Client: The target is an SRPBCC family protein from Bacillales.

Target sequence: MIEWKEEVVIKQHIEKVWELFSEENKQRIMPKVESSKLVHEEPGMVGSKYVEKYREGKRVETYIVEVKGYEDLPHFKYKRISFVLAHAFEVDLSFQLEKISENETRFIYAGSNKGLNFVGKALMKLGGQKNNLKVVYEFLERVNNEALLEN

Starting minibinder: SDEDFDEEEIEELTDDELYEMVAERLLEMFKERGIDDLLDYLEFSLDQAFDFLGFMPSVDKDRIISLFEKAEN

A model of the two together, with the target as the first chain:
């Protein structure tokens, strides 16, 4: 299992940063996610499920994202999701925003990747995860850059 | 059973043992779907997961395929 927790201070208002984590803006922060569609809704969001399509060239993978945590408060935003990739890897991600000022937001990106079964655990050992922090920092940078764009 | 293998037990296995056990489980997973679906999984599904997760793509896919084909015969 690999775990991370990294943060960046974004020079943008918390509500503007939060807009990036909506379904409509998913491709801005995760451009390979072609679509994300709500297929099951629970009151308060926790337990809600989305079907997402991840595109790499001409190939599309489909997976189900489940909301595991959700808060939308004026000074604090939180979303935690989990999903399974390749029938073998469980991914748990959390996105947390903390209001520092009207023009500054702390974004905390945390998560874990673990083998769901023997195949996943064995492949993680055989393949290694040397680039995990690079992928994590690339995501933080993308969120920061997208939050600063004016449209 | 393989459901009882934890990460510590996985770390005690050799790469050879891991490859054989992975091939065995993939044979079970794909026995009704055939070799073409296994090739799609190894070439595309795993590569997409590796890209998302930040894996180094050093897994010997040809070895898994060879063990799978051997087990089919």

All structures here are modelled, and every verdict on binding is a prediction drawn from them, not a measurement.

What does F55->W do in the binder?

Consultant: It is predicted to be neutral. The larger ring keeps this loop's contacts with target F89, M124 and Q129 and also reaches I2, to no clear advantage. The starting design remains the baseline.

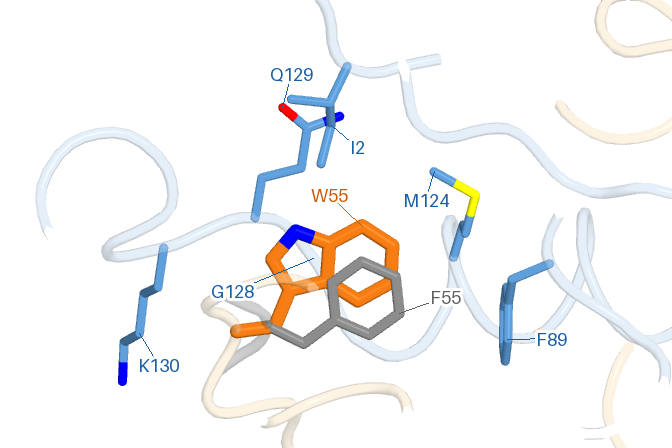
F55->W beside target I2, F89, M124 and Q129, with the old side chain gray, the new one orange and target residues blue. Dashes in these pictures mark polar contacts in a single prediction; the discussion ignores those that don't recur across predictions.

Client: And L53->F, in helix 3?

Consultant: Predicted binding is unchanged. Phenylalanine adds target L85 and V91 to the leucine's packing partners, F89 and N113. However, binder F55 loses target F89 and M124, so gains and losses may cancel.

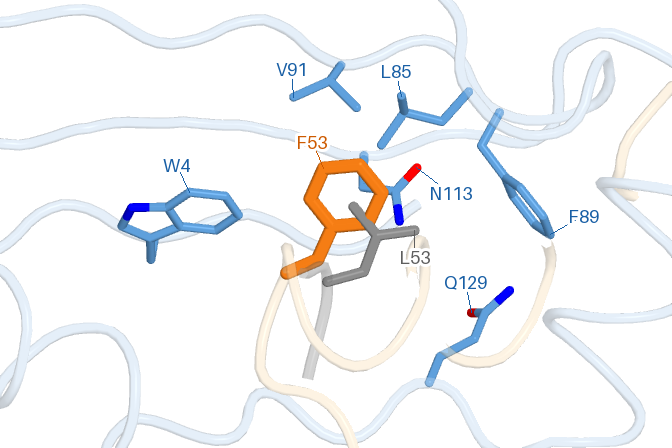
L53->F with target L85, F89, V91 and N113.

Client: What about E11->R in helix 1?

Consultant: The modelled interface holds level. Glutamate rests against target K125, whereas arginine only grazes it. Tolerance of a reversed charge suggests this pairing matters little.

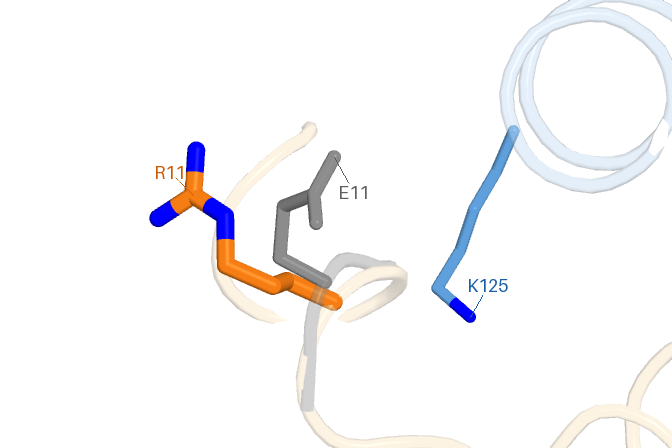
E11->R next to target K125.

Client: How does a mutant with L13->A, V22->L, Y41->K and L53->N fare?

Consultant: Predicted binding is reduced. L22 fits against target V119 and L123, but A13 loses target F118 and K41 loses A86. N53 hydrogen-bonds to target N113 while giving up F89. Lost nonpolar packing is a plausible cause, though no single mutation can be blamed.

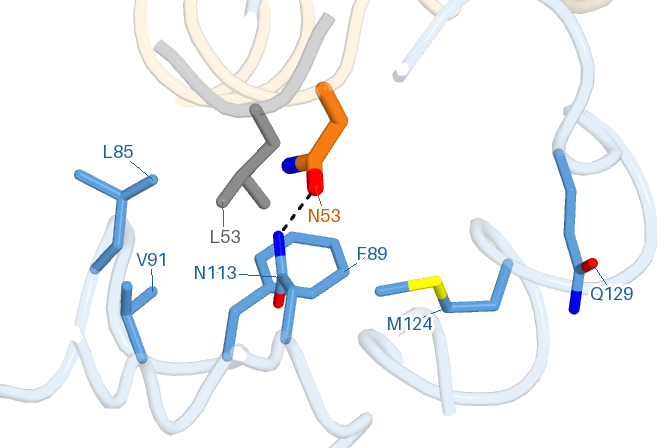
L53->N with target L85, F89 and N113.

Client: What of E7->M, D15->F, L18->W and Q48->V together?

Consultant: They are predicted to be strongly deleterious, and the mutant cannot be placed reliably on the target. In the baseline, L18 lies against target helix residues A122, K125 and L126. Tryptophan might crowd that spot, but there are no trustworthy new contacts to confirm it.

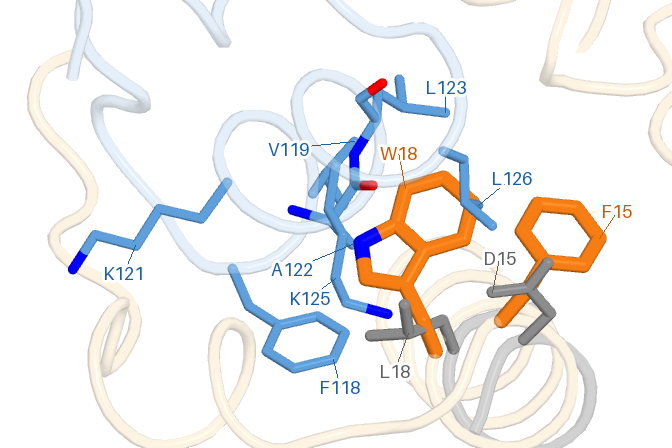
L18->W and D15->F laid onto the baseline pose, near target A122, K125 and L126.

Client: Suppose we combine R25->Y, D51->A, L53->Y and V59->A.

Consultant: The modelled interface deteriorates sharply. Y25 retains target F118 and V119, but A51 forfeits the salt bridge to target K32 and the hydrogen bond to Y54. Y53 leaves target F89 and meets W4, A59 lets go of L123 and L126, and binder G54 loses its backbone hydrogen bonds. Any of these could contribute.

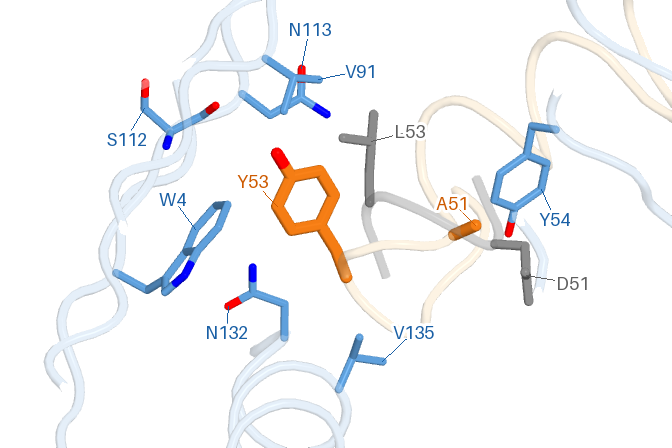
L53->Y and D51->A with target W4, Y54, N113 and N132.

Client: Does E12->K in helix 1 matter?

Consultant: It is predicted to be neutral. Neither side chain makes lasting contact with the target, which probably leaves the charge free to vary.

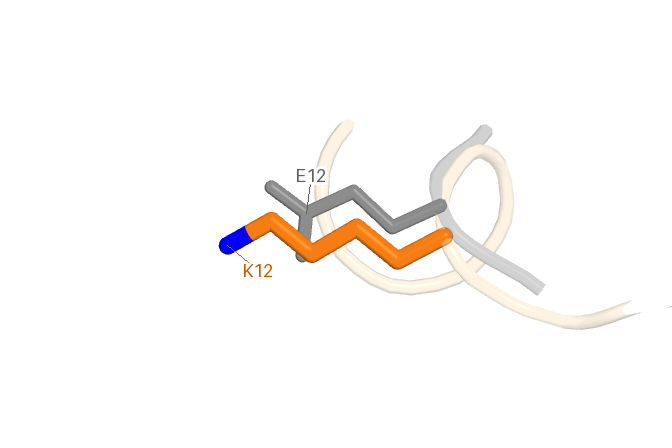
E12->K, with no target residue close enough to draw.

Client: And F50->T in helix 3?

Consultant: Predicted binding stays about the same. Threonine loses the ring's contact with target F89, which appears dispensable, perhaps because binder L53 and F55 also cover that residue.

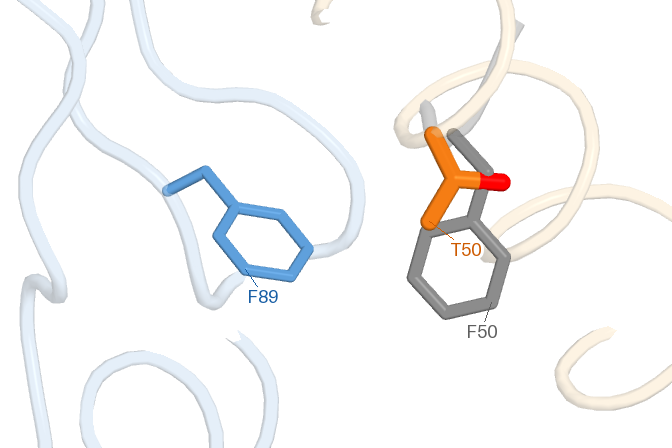
F50->T beside target F89.

Client: What happens with M56->E, in the loop after helix 3?

Consultant: The modelled interface neither improves nor deteriorates. Glutamate lies along target K130 as methionine does and adds a hydrogen bond to N131. That bond may gain little over bonding to water.

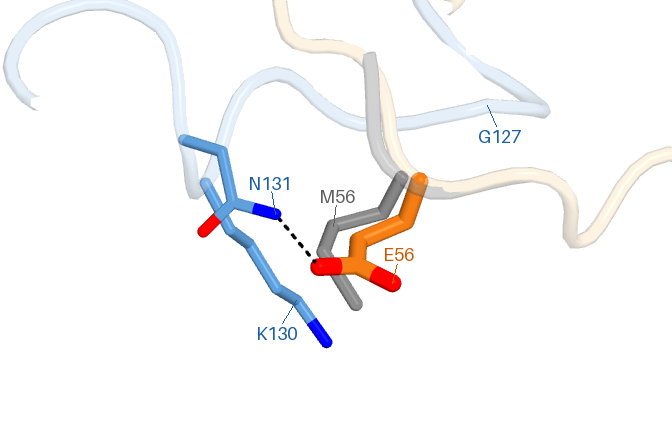
M56->E with target K130 and N131.

Client: How about E43->D in helix 3?

Consultant: That is predicted to be neutral. E43 has no persistent target partner, and D43 makes a backbone hydrogen bond to target R59 without evident benefit. The baseline is still the starting design.

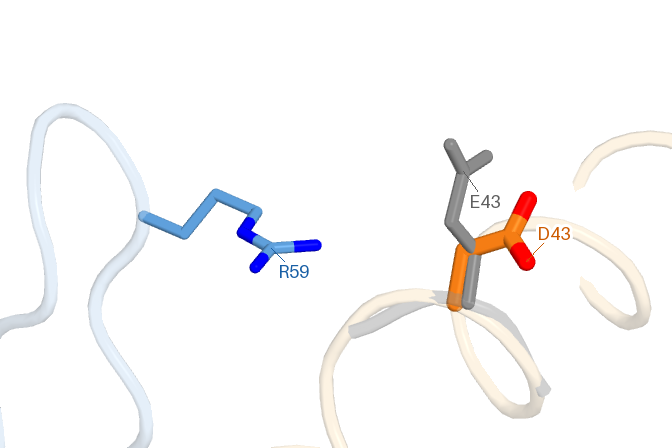
E43->D near target R59.

Client: What does A49->I do, further along that helix?

Consultant: It is predicted to stabilize the complex, and this mutant becomes the baseline. Alanine touches target L85 and F89, while isoleucine sits against A86 and F89, plausibly filling this nonpolar patch better. Other contacts shift too: binder Y41 moves from target A86 to R59, binder R33 meets target H87, and the backbone of binder D36 bonds to R59. The gain may partly reflect this rearrangement.

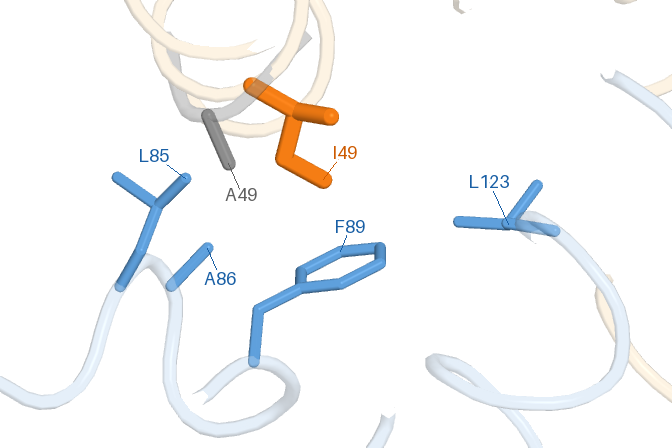
A49->I with target L85, A86, F89 and L123.

Client: On that baseline, what about D51->N?

Consultant: Predicted binding is unchanged, so D51 stays. Aspartate pairs with target K32 and hydrogen-bonds to Y54, but sits near the like-charged E56. Asparagine gives up those bonds and hydrogen-bonds to E56 instead. Relief from repulsion may offset the lost salt bridge.

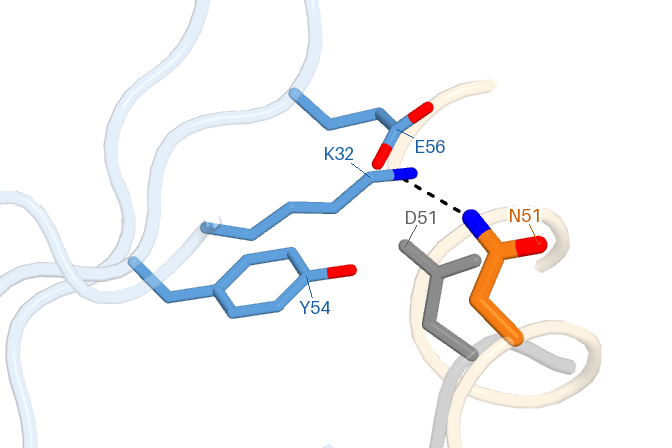
D51->N with target K32, Y54 and E56.

Client: And Q48->I next to the new isoleucine?

Consultant: Predicted binding is greatly reduced. Glutamine contacts target Y54, E61 and L85, whereas isoleucine exchanges L85 for E56. A branched, nonpolar side chain probably suits those acidic neighbours poorly. The contacts that binder R33, D36 and Y41 gained with A49->I also vanish, and Y41 returns to target A86.

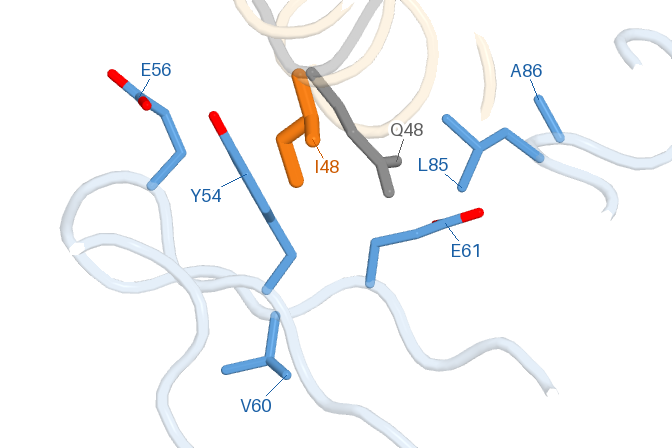
Q48->I with target Y54, E56, E61 and L85.

Client: Take E7->D, L18->F, Y41->L and D51->I as one mutant.

Consultant: It is predicted to destabilize the complex severely, and no dependable binding arrangement emerges. Leucine cannot reproduce Y41's hydrogen bond to target E61, nor isoleucine D51's bonds to target K32 and Y54. L18's fit against the target helix may also suffer, but these effects cannot be separated.

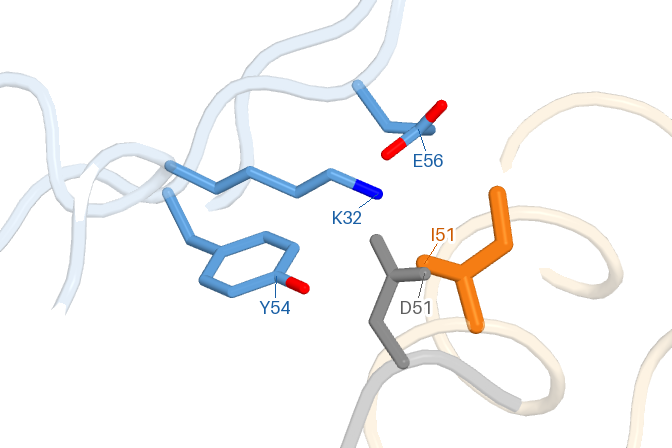
D51->I with target K32, Y54 and E56.

Client: What about E7->K, D36->R, D47->P and F52->Y?

Consultant: The modelled interface deteriorates markedly. Y52 keeps the phenylalanine's partners, target Y54, F83 and L85, while K7, R36 and P47 make no stable target contact. The backbone bond from position 36 to target R59 is gone. Arginine may be repelled there, and proline may distort helix 3.

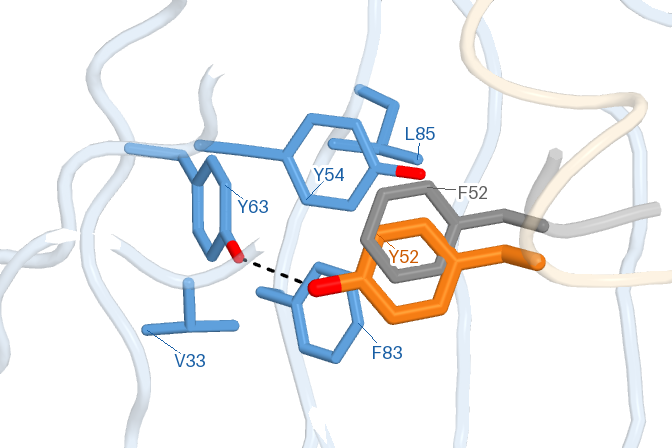
F52->Y with target Y54, F83 and L85.

Client: How do L18->I, L26->V, M29->F and R33->H fare, all in helix 2?

Consultant: They are predicted to be highly deleterious, leaving the binder's placement uncertain. In the baseline, L18 and L26 lie along the target helix, and R33 touches target H87. Isoleucine and valine branch near the backbone and favor helices less than leucine, which is one possible explanation.

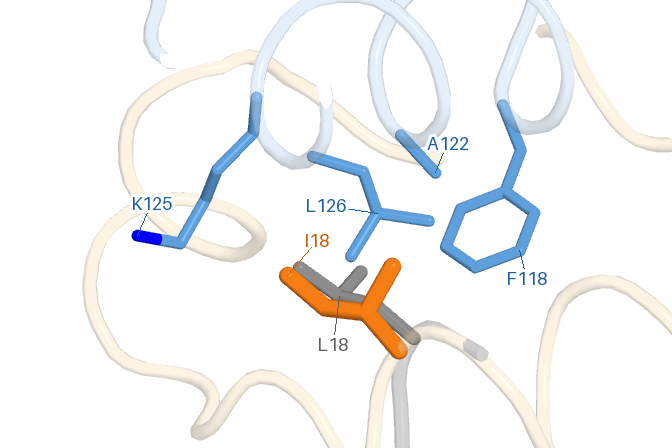
L18->I with target F118, A122, K125 and L126.

Client: And E3->D, R25->S, M29->Q and F55->W?

Consultant: Predicted binding is improved, and all four carry into the new baseline. W55 keeps target I2, F89, L123, M124 and G127 and adds N132. D3 only brushes target L116 and N117, and Q29 skims H87, while S25 has less contact with F118 than arginine did. F55->W alone was predicted to be neutral on the starting design, so the contacts do not settle which mutation helps.

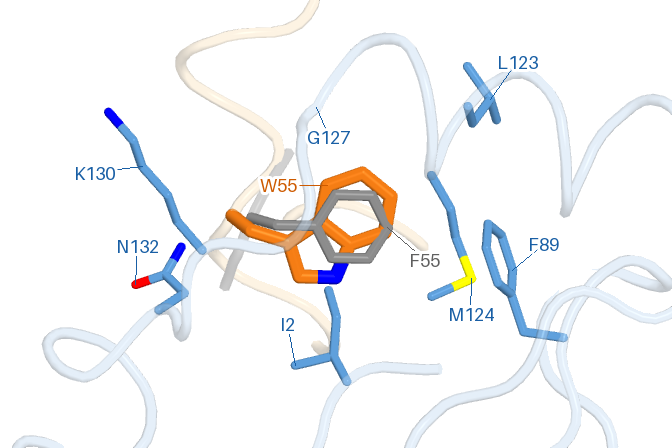
F55->W with target I2, F89, L123, M124 and N132.

Client: From there, what do Q29->A, D40->N, D51->I and S58->D do?

Consultant: They are predicted to destabilize the complex considerably. N40 loses the salt bridge to target R59, and the backbone bonds from binder D36 and D37 to that arginine go too. I51 trades bonds with target K32 and Y54 for nonpolar contact with charged E56. D58 loses serine's hydrogen bond to the backbone of target G127, and A29 drifts from H87. The combined polar losses probably account for the decline.

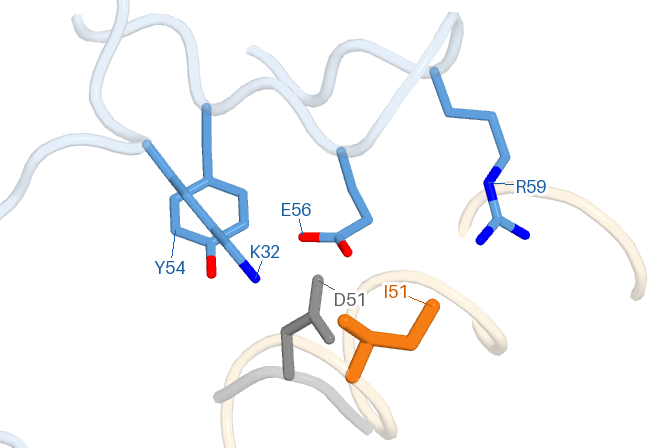
D51->I with target K32, Y54, E56 and R59.

Client: What about V22->E, Q29->M, D37->S and D40->E?

Consultant: Predicted binding falls steeply, with no credible placement for the mutant. V22 lightly touches target F118, V119, A122 and L123, a nonpolar setting likely to disfavor glutamate. The changes at D37 and D40 could also disturb the hold on target R59.

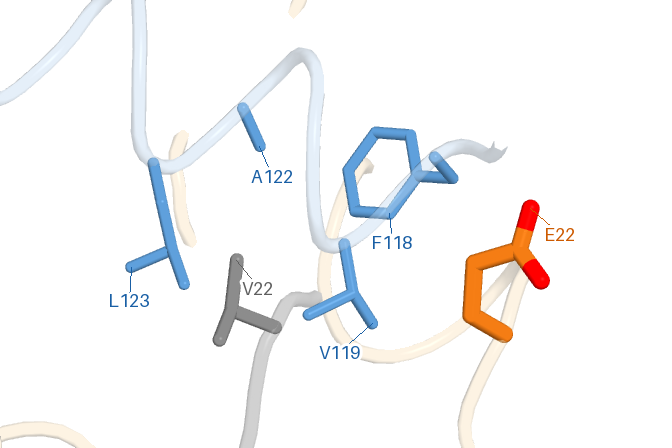
V22->E laid onto the baseline pose, beside target F118, V119, A122 and L123.

Client: Which design comes out best overall?

Consultant: The one carrying E3->D, R25->S, M29->Q, A49->I and F55->W. Its modelled interface is confidently placed and greatly improved over the start.

Final sequence: SDDDFDEEEIEELTDDELYEMVAESLLEQFKERGIDDLLDYLEFSLDQIFDFLGWMPSVDKDRIISLFEKAEN

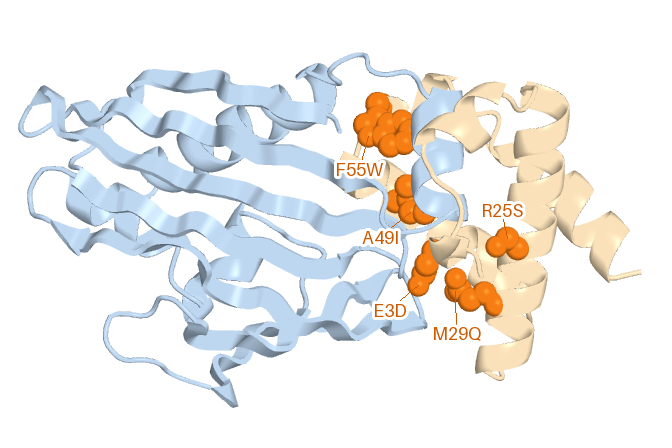
The final complex, with the target pale blue, the binder pale orange and side chains differing from the start as orange spheres.

Client: So what does this target want from a binder?

Consultant: The predictions favor nonpolar side chains over two patches. Binder F5, I10, L13, L18, M21 and L26 cover the target helix from F118 to L126, although none was changed alone. Binder I49, F52, L53 and W55 cover the region around target F83, L85 and F89. Isoleucine over alanine at 49 is the only gain traced to a single mutation, while 53 accepts leucine or phenylalanine and 55 phenylalanine or tryptophan.

Beside these patches, the predictions favor polar partners: glutamine at 48, and either aspartate or asparagine at 51. The best design also holds target R59 through binder D40 and the backbone of D36 and D37, and target E61 through binder R33 and Y41. Positions 11, 12, 43, 50 and 56 tolerate the substitutions tried.

The clearest thing to avoid is isoleucine at 48. Replacing L18, putting a nonpolar residue at 51 or a charge at 22, and disturbing the acidic residues near target R59 also look unfavorable in the predictions, though that evidence comes only from combined mutations.